Engineer: The target is a peptidyl-prolyl cis-trans isomerase from a eukaryote, possibly just one domain of it. The binder is an 80-residue minibinder.

Target sequence: MGDQLPPGWVKNISKSTGKEYYFNTETQESRWTVPTEEEARSARSNQTSQVRASHILAKHRDSRRPSSWRQENITRSKDEALAIIEGYRKQIENGDATFEQIASKYSDCSSAHKGGDLGFFGRGQMQKAFEDVAFGMTTGEISEPFFTESGCHIVLRTG

Starting binder design: DEVEELLEIHRDQLFGMDDDSDDFEFYDAFDDLLDELKDLMDREGVSRRRQRRYAARLMEILMEAIAAKRRRMEARRRRQ

Computed backbone of the complex, before any changes:
């Protein structure tokens, strides 16, 4: 146990105290106790800390802010927003339009002005549901539709 | 001149948003601010070409404010 460390962890000697401590070369975390496999796995997950994604949003009347650059008062239902997003996904899958084209023309988020691009972001920066989808995707993947407090989304993972 | 003053007010508003705000709250705020900016530019007779340039500057300010918030949140997280 003490001789074998999880990936990314090394044993060092404190120059000032002479005590052994454990250092994560990926996160820069130091500690006095041997990390468990679970703790090390969690730290590596936090180390892979940013993704890049684009999204398309269809808001609905129960969205946190039911207005957008496209429409001052959004009155469609949640089910209608889902149907809209499903339609966009089909157009993209069929090659009828690119993700960026659909986002630029139709997304209810102001990221539409950047083709839906949200840039690189880490955990804790988006709504939880959005974050979980984006971090669970591989680069190039387009998500199934899903809801947040903002409305119905699809996501393209770009980095 | 009045347009430049409004852009500075908008900058202060975006950079002053709560650290607990998620990024989508920033994008929503941008929409409100852009509407104010367009109303002013229409009243001042700003050409459509110049209006597009000012709108692009507000988008740059938004991106800077989001980036600054992301950096503050990451720095806070590292200290925990």
């Amino acid at each position: 146990m003490g001789d074998q460390l999880p990936p990314g962890w090394v044993k060092n000697i404190s120059k000032s105290t002479g005590k052994e401590y454990y250092f994560n070369t990926e996160t820069q975390e130091s500690r006095w106790t041997v990390p468990t496999e679970e703790e090390a796995r969690s730290a590596r997950s936090n180390q892979t800390s940013q993704v890049r994604a684009s999204h398309i949003l269809a808001k609905h009347r129960d969205s946190r802010r039911p207005s957008s650059w496209r429409q001052e008062n959004i009155t469609r239902s949640k089910d209608e927003a889902l149907a809209i997003i499903e339609g966009y996904r089909k157009q993209i899958e069929n090659g009828d339009a690119t993700f960026e084209q659909i986002a630029s023309k139709y997304s209810d988020c102001s990221s539409a002005h950047k083709g839906g691009d949200l840039g690189f972001f880490g955990r804790g920066q988006m709504q939880k549901a959005f974050e979980d989808v984006a971090f669970g995707m591989t680069t190039g993947e387009i998500s199934e539709p899903f809801f947040t407090e903002s409305g119905c989304h699809i996501v393209l993972r770009t980095g | 001149d009045e347009v430049e003053e409004l852009l500075e007010i908008h900058r202060d508003q975006l950079f002053g948003m709560d650290d607990d705000s998620d990024d989508f709250e920033f994008y929503d705020a941008f929409d409100d601010l852009l509407d104010e900016l367009k109303d002013l530019m229409d009243r001042e007779g700003v050409s459509r070409r110049r209006q597009r340039r000012y709108a692009a500057r507000l988008m740059e300010i938004l991106m800077e404010a989001i980036a600054a918030k992301r950096r503050r949140m990451e720095a806070r997280r590292r200290r925990q």

Every structure and every verdict on binding here is computed, and nothing has been measured. The first mutation is D28M. In the parent, binder D28 sits on helix 2, forms salt bridges with target K59 and R65, and packs against R65. Is D28M predicted to be harmful or helpful to the complex?

Analyst: Harmful, by a wide margin, in the prediction. The model no longer places M28 reliably against the target, so there are no new contacts to read. The likely reason is charge: methionine is neutral and can't form a salt bridge with either basic residue. The parent stays as it is.

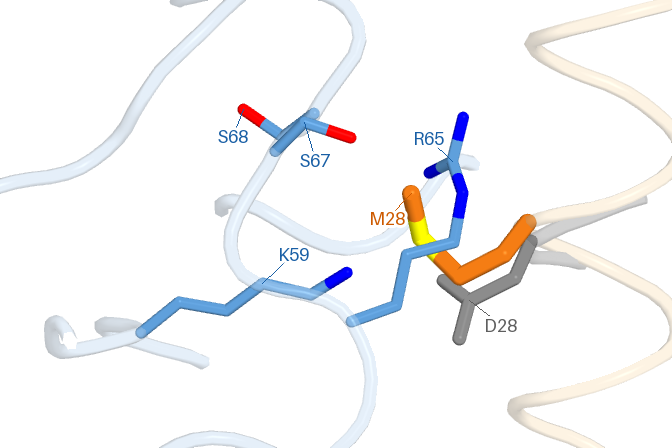
Close-up of D28M, the variant laid onto the earlier design's pose, with target K59, R65, S67 and S68; the old side chain is gray, the new one orange and the target's residues blue. The close-ups each come from a single predicted structure, whose polar contacts are dashed; only those that persist from model to model count as bonds in the text.

Engineer: Now D23T, also on helix 2. Binder D23 makes a backbone-to-backbone hydrogen bond with target Q125 and packs on M126. Is the mutation predicted to be deleterious to binding?

Analyst: No, it is advantageous: predicted binding is plainly better, and D23T becomes the parent. The T23 side chain hydrogen-bonds to the backbone of Q125, and the packing on M126 remains. Elsewhere, binder E25 loses its salt bridge with target R64, and D28 loses the one with R65. A plausible reason for the gain is that threonine is polar enough to hydrogen-bond here without carrying a charge.

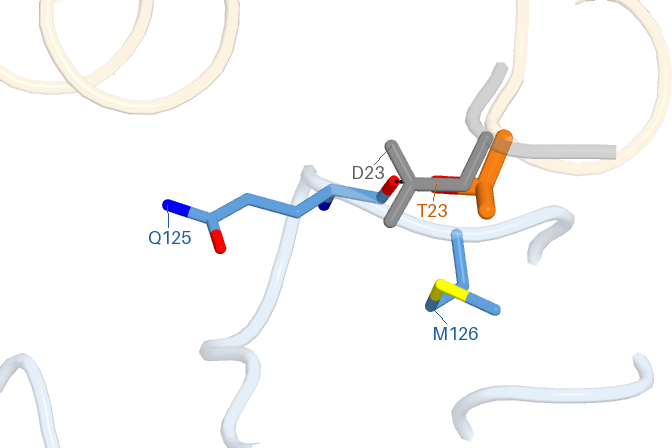
Close-up of D23T with target Q125 and M126.

Engineer: Next is R77E, far along helix 3. In the parent, R77 has no steady contact with the target. True or false: R77E is predicted to change binding very little?

Analyst: True; the prediction is about level with the parent, which is kept. E77 only grazes target R123, though binder E74 gains a hydrogen bond to Q50. Opposite charges could attract E77 to R123, but so slight a contact probably counts for little.

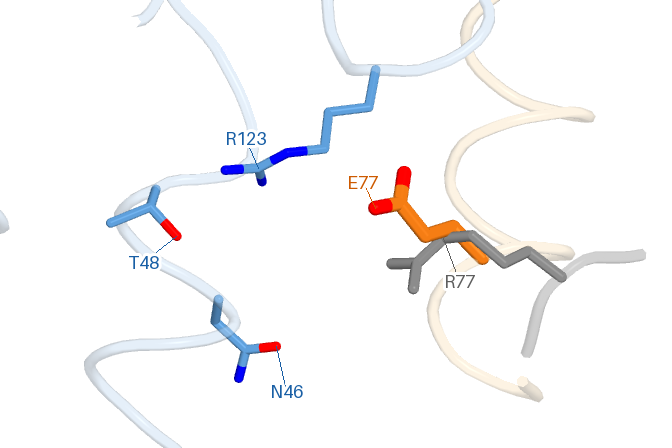
Close-up of R77E with target N46, T48 and R123.

Engineer: D22E keeps the charge and lengthens the side chain. Binder D22 lies in the loop just before helix 2, where it forms a salt bridge with target R64 and packs on Q127. Is the mutation predicted to be harmful or helpful?

Analyst: Harmful, and severely so in the prediction, so the parent is unchanged. Yet E22 keeps the salt bridge with R64, packs on both M126 and Q127, and adds a hydrogen bond to Q127. These contacts don't explain the drop. The extra length may suit this spot poorly, but that is only a guess.

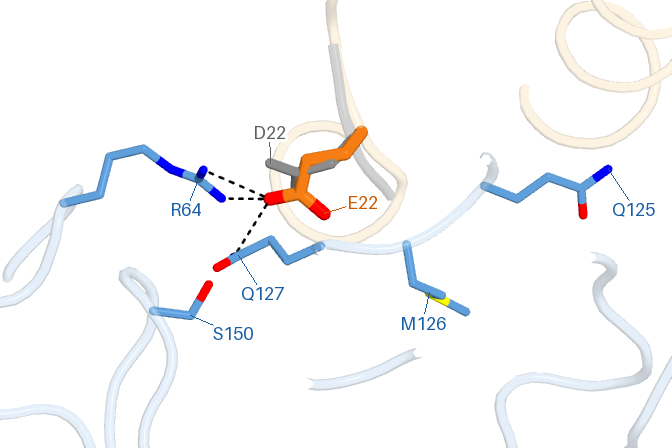
Close-up of D22E with target R64, Q125, M126, Q127 and S150.

Engineer: D31R reverses a charge on helix 2. Binder D31 has a salt bridge with target R65 and a hydrogen bond to S110. Is D31R predicted to be deleterious?

Analyst: Yes, strongly deleterious by prediction, and the parent stands. R31 packs on target W69 but now lies near R65, which carries the same charge. Binder Y27 gains a backbone hydrogen bond to S110. The likely reason is that an attraction to R65 has become a repulsion, which the new contacts don't offset.

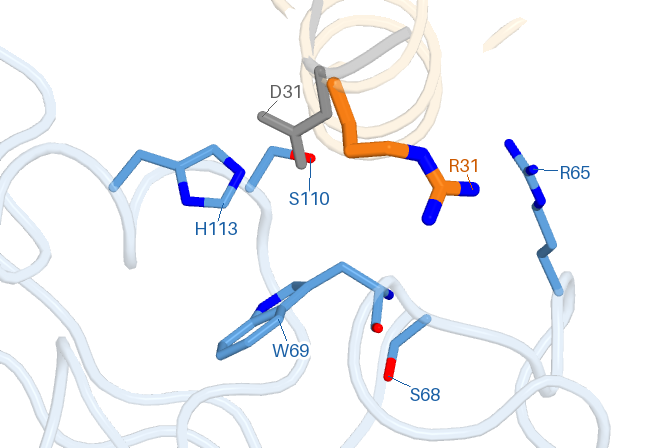
Close-up of D31R, the old binder laid onto the new pose, with target R65, S68, W69, S110 and H113.

Engineer: E74A trims a side chain on helix 3. In the parent, E74 does no more than brush target Q125. True or false: the mutation is predicted to change binding very little?

Analyst: True; predicted binding is about the same, and the parent is kept. A74 has no steady contact with the target. Little was lost because, it seems, little was there.

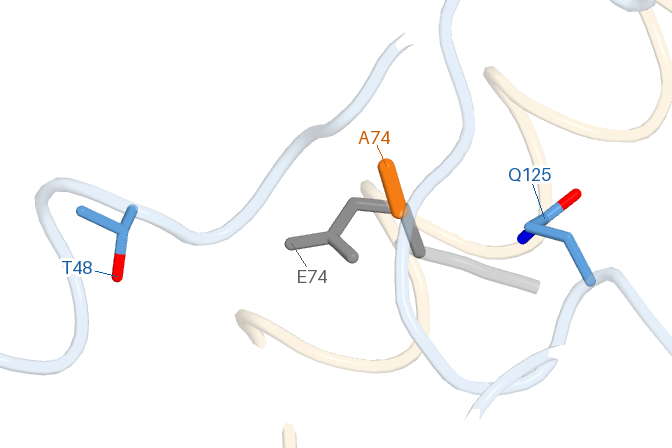
Close-up of E74A with target T48 and Q125.

Engineer: The next design is a pair, F24V/D31E, both on helix 2. Binder F24 packs on target H55, L118, M126, F130 and H153. D31 has its salt bridge with R65 and hydrogen bond to S110. Is the pair predicted to be harmful or helpful?

Analyst: Harmful; predicted binding is plainly worse, so the parent remains. V24 has only marginal contact with H55, L57, R64 and S150. E31 keeps the hydrogen bond to S110 and packs on it, but loses the salt bridge with R65. The T23 side chain also loses its hydrogen bond to Q125, while D22, E25 and D28 gain polar contacts with Q127, R64 and R65 respectively. Valine is smaller than phenylalanine and has no ring, which may leave the pocket underfilled, but the pair can't show which mutation does the damage.

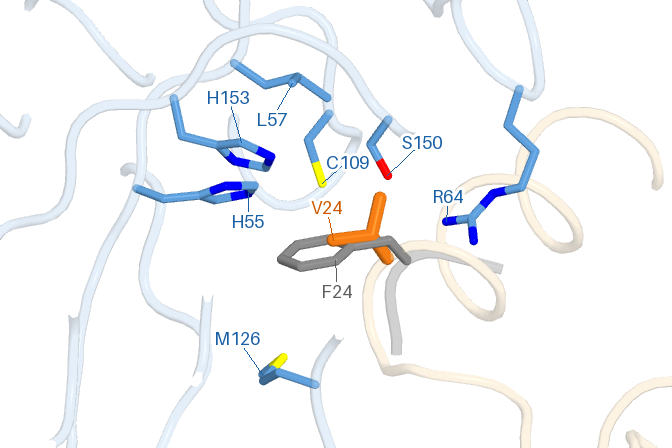
Close-up of the F24V side of the pair, with target H55, L57, R64, C109, M126, S150 and H153.

Engineer: Another pair on helix 2 is T23S/D32R. T23 hydrogen-bonds to the backbone of target Q125 and packs on M126, while D32 forms a salt bridge with R65. Is this design predicted to be deleterious?

Analyst: Yes, deleterious to a large degree in the prediction, and the parent holds. Neither S23 nor R32 is placed reliably, so there are no contacts to interpret. Putting a positive charge where an acid had paired with R65 is a likely contributor, but the effect of T23S can't be separated out.

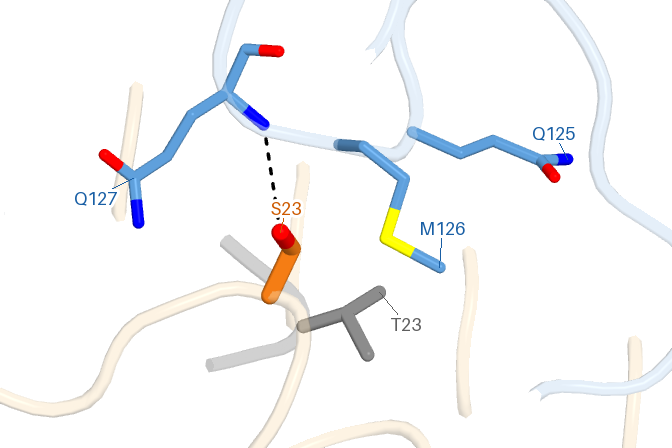
Close-up of the T23S side of the pair, with target Q125, M126 and Q127.

Engineer: D35R/M59F changes both helices that face the target. On helix 2, binder D35 only skims target R65; on helix 3, M59 packs on H113. True or false: the pair is predicted to change binding very little?

Analyst: False; predicted binding improves plainly, and D35R/M59F joins D23T in the new parent. The R35 side chain hydrogen-bonds to S67 and to the backbone of S68, and packs on E72, despite having the like-charged R65 close by. F59 packs on H113 and K114, and D28 regains its salt bridge with R65. Arginine's reach and the aromatic ring of phenylalanine could both help, but the credit belongs to the pair.

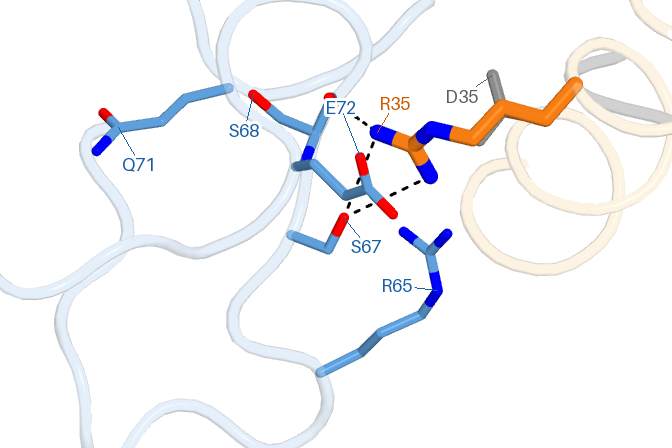
Close-up of the D35R side of the pair, with target R65, S67, S68, Q71 and E72.

Engineer: Back to helix 3 with R77S. In this parent, R77 lightly touches target S49 and R123. Is the mutation predicted to be harmful or helpful?

Analyst: Neither; the prediction is roughly neutral and the parent stays. S77 makes no steady contact, while binder E74 picks up a hydrogen bond to Q50. Serine is short and uncharged, and it appears to give up nothing important here.

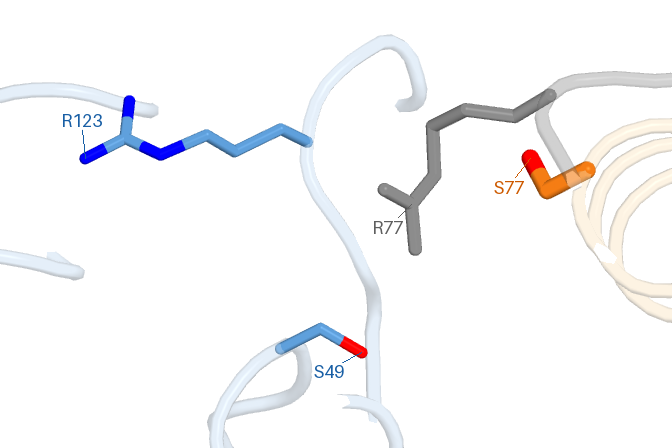
Close-up of R77S with target S49 and R123.

Engineer: I9R is on helix 1, where I9 has no steady contact with the target. Is it predicted to be deleterious?

Analyst: No, it is neutral in the prediction, and the parent is retained. R9 makes no steady contact either. Binder R35 loses its hydrogen bond to S67, with no visible cost overall. The position is probably too far from the target for its charge to matter much.

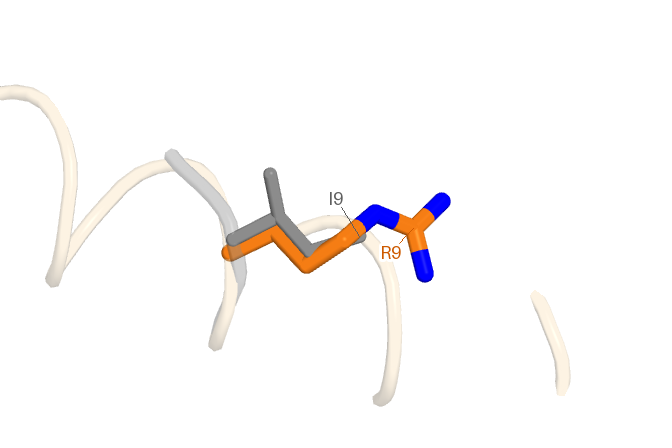
Close-up of I9R, with no target residue close enough to be drawn.

Engineer: D28L returns to helix 2. In the current parent, D28 forms salt bridges with target K59 and R65 and packs on R65. True or false: the mutation is predicted to change binding very little?

Analyst: False; predicted binding deteriorates sharply, and the parent is unchanged. As with D28M, the model gives no dependable placement for the new side chain. Leucine, like methionine, is uncharged and greasy, so both results fit a need for negative charge beside K59 and R65.

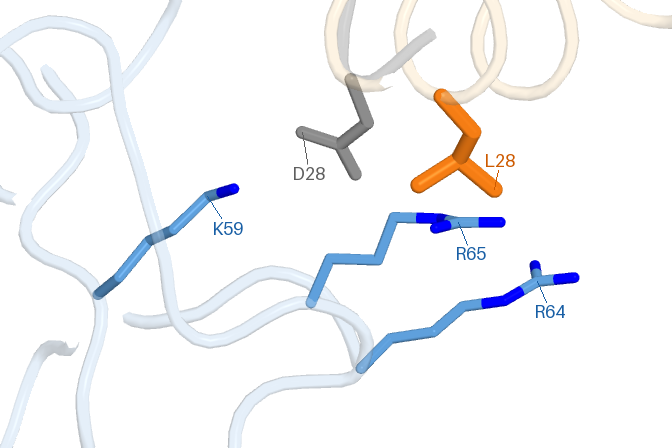
Close-up of D28L with target K59, R64 and R65.

Engineer: F30Y adds a hydroxyl group to an aromatic ring on helix 2. Binder F30 packs on target S110. Is the mutation predicted to be harmful or helpful?

Analyst: Neither; predicted binding is about the same, and the parent stays. Y30 still packs on S110 and forms no new hydrogen bond. The ring is probably what counts, and both residues have one.

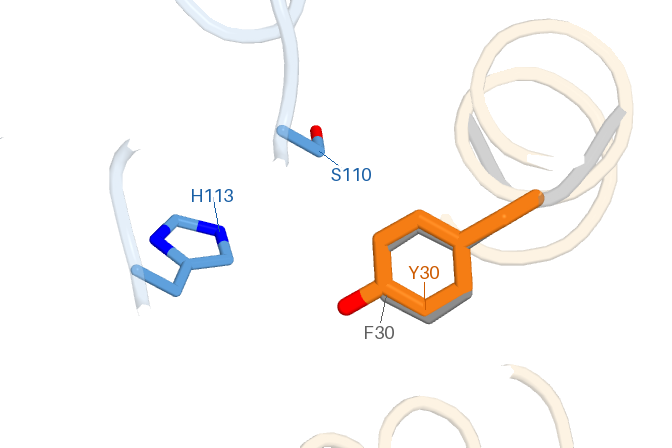
Close-up of F30Y, the old binder laid onto the new pose, with target S110 and H113.

Engineer: R35Y/F59Y alters two positions at once. R35 hydrogen-bonds to target S67 and to the backbone of S68, packs on E72 and lies near R65. F59 packs on H113 and K114. Is this pair predicted to be deleterious?

Analyst: Yes, plainly deleterious by prediction, so the parent is kept. Y35 keeps only the hydrogen bond to the backbone of S68, and Y59 packs on K114 but no longer on H113. Tyrosine lacks arginine's positive charge, which may weaken the contact with E72, though the two mutations can't be judged apart.

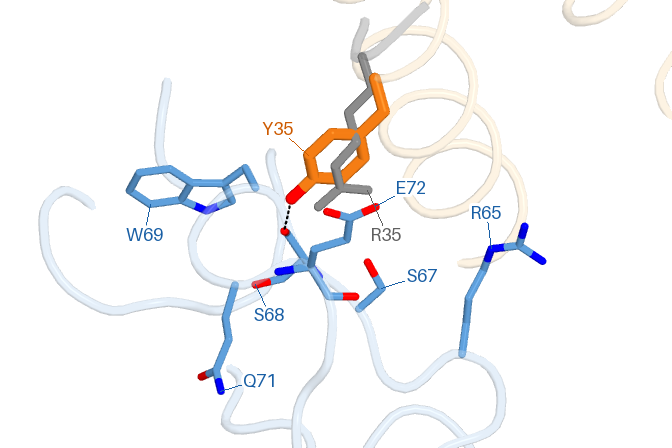
Close-up of the R35Y side of the pair, with target R65, S67, S68, W69, Q71 and E72.

Engineer: S21A/M63L pairs a loop residue with one on helix 3. S21 has no steady contact with the target, and M63 packs on K114. True or false: the pair is predicted to change binding very little?

Analyst: True; the prediction is about level, and the parent carries on. A21 still makes no steady contact, and L63 packs on K114 as methionine did. Leucine and methionine are both hydrophobic and similar in size, which fits the result.

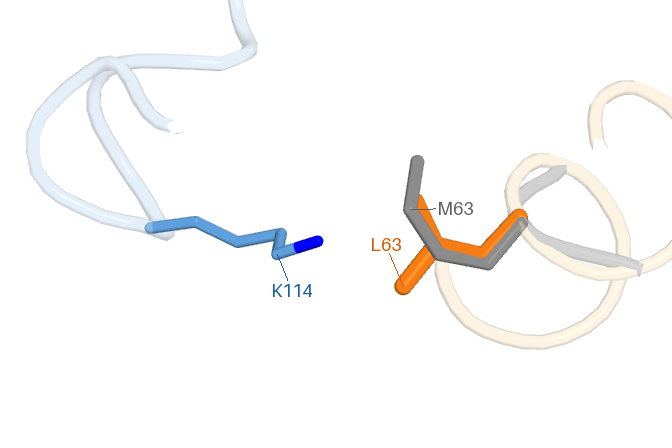
Close-up of the M63L side of the pair, with target K114.

Engineer: D31N/R35N removes two charges from helix 2. D31 has its salt bridge with target R65 and hydrogen bond to S110, while R35 has its contacts with S67, S68 and E72. Is the pair predicted to be harmful or helpful?

Analyst: Harmful; predicted binding is plainly worse, and the parent remains. N31 packs on S68 and W69 and hydrogen-bonds to the backbone of W69, but N35 has no steady contact. Binder D28 also loses its salt bridge with R65. Asparagine is neutral, so the charged contacts at both positions go; their separate shares are unknown.

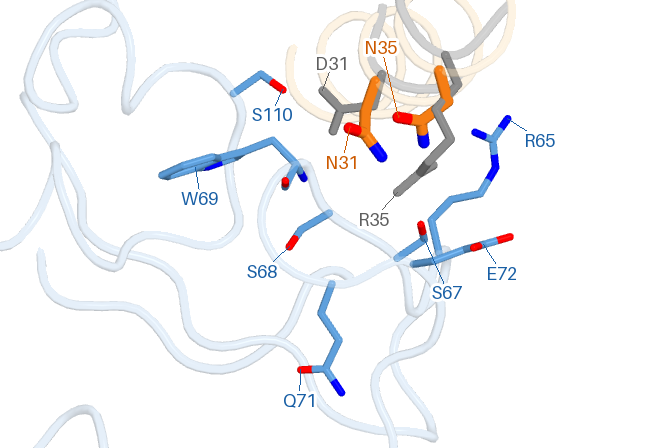
Close-up of D31N/R35N with target R65, S67, S68, W69, Q71, E72 and S110.

Engineer: E25S/R70L touches helices 2 and 3. E25 packs on target R64. R70 hydrogen-bonds to Q125 and to the backbone of L118 and F120, and packs on F121 and Q125. Is the pair predicted to be deleterious?

Analyst: Yes, plainly deleterious in the prediction, and the parent holds. S25 hydrogen-bonds to R64, but L70 retains only packing on Q125. Leucine's side chain can't hydrogen-bond, so the loss at position 70 is a likely cause, although E25S may contribute.

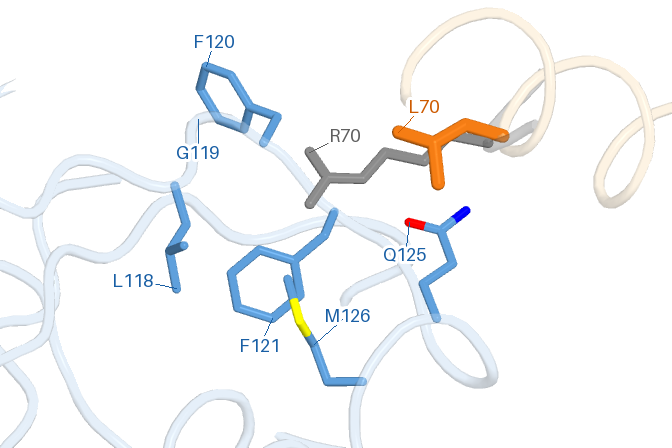
Close-up of the R70L side of the pair, with target L118, G119, F120, F121, Q125 and M126.

Engineer: M63L now comes alone. M63 packs on target K114. True or false: the mutation is predicted to change binding very little?

Analyst: True; predicted binding is about the same, and the parent is unchanged. L63 again packs on K114. One hydrophobic side chain seems to serve as well as the other.

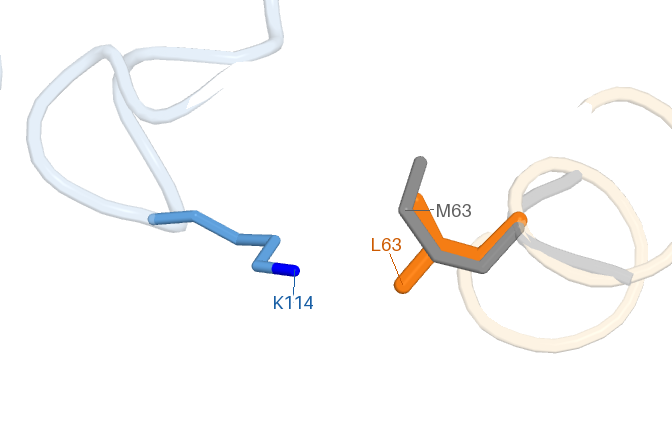
Close-up of M63L with target K114.

Engineer: L33Q/M73V is another pair. L33, on helix 2, has no steady contact with the target, and M73, on helix 3, barely reaches Q125. Is it predicted to be harmful or helpful?

Analyst: Neither; it is roughly neutral by prediction, so the parent stays. Q33 still makes no steady contact, V73 packs on Q125, and binder F24 gains packing on C109. The added contacts are modest and may simply be too small to register.

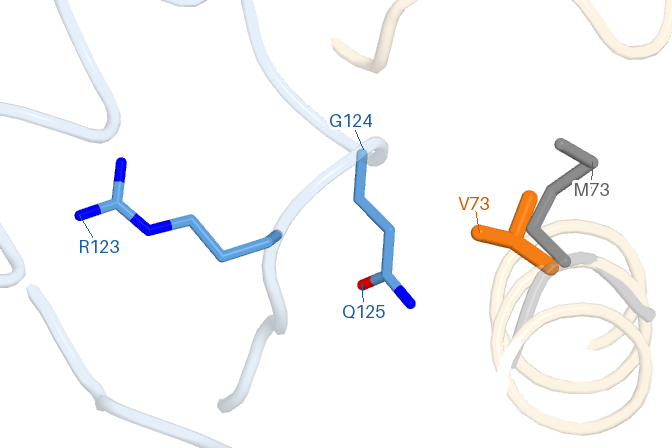
Close-up of the M73V side of the pair, with target R123, G124 and Q125.

Engineer: Which design is the overall best, and how does it compare with the start?

Analyst: It is the parent carrying D23T/D35R/M59F. Its predicted binding is far better than the starting design's, and its interface is modelled with confidence.

Final binder design: DEVEELLEIHRDQLFGMDDDSDTFEFYDAFDDLLRELKDLMDREGVSRRRQRRYAARLFEILMEAIAAKRRRMEARRRRQ

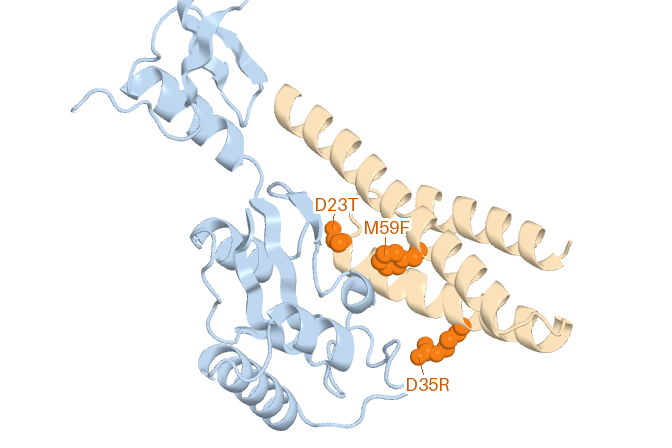
The whole final complex, with the target pale blue, the binder pale orange and the side chains that differ from the start shown as orange spheres.

Engineer: What does this target want from a binder?

Analyst: Above all, the predictions favor acids on helix 2 facing the target's basic patch of K59, R64 and R65. Position 28 is the clearest case, since both hydrophobic replacements fail badly. Position 31 should stay aspartate: arginine alone is strongly harmful, and the glutamate and asparagine versions fall short too, though each came with a second mutation. Position 22 favors aspartate over the longer glutamate, for reasons the contacts don't reveal. D32 also pairs with R65, but its only test was in a pair.

Engineer: And beyond the acids?

Analyst: Position 23 favors threonine over aspartate, with a hydrogen bond to the backbone of Q125; serine there is unresolved. Large aromatics suit the middle of helix 2: F24 fills a mostly hydrophobic pocket, though valine was tried only in a pair, and position 30 accepts phenylalanine or tyrosine. R35 and F59 are favored together, as are E25 and R70, without proof of what each contributes. Position 63 needs only a hydrophobic side chain such as methionine or leucine over K114.

Engineer: What should be avoided?

Analyst: Avoid losing the acid at 28 or placing a positive charge at 31. R35 shows that a basic residue near R65 can be tolerated when it has other partners, such as S67, S68 and E72. Positions 9, 74 and 77 have little or no contact with the target, and the changes tried there make little predicted difference, so they are poor places to look for gains.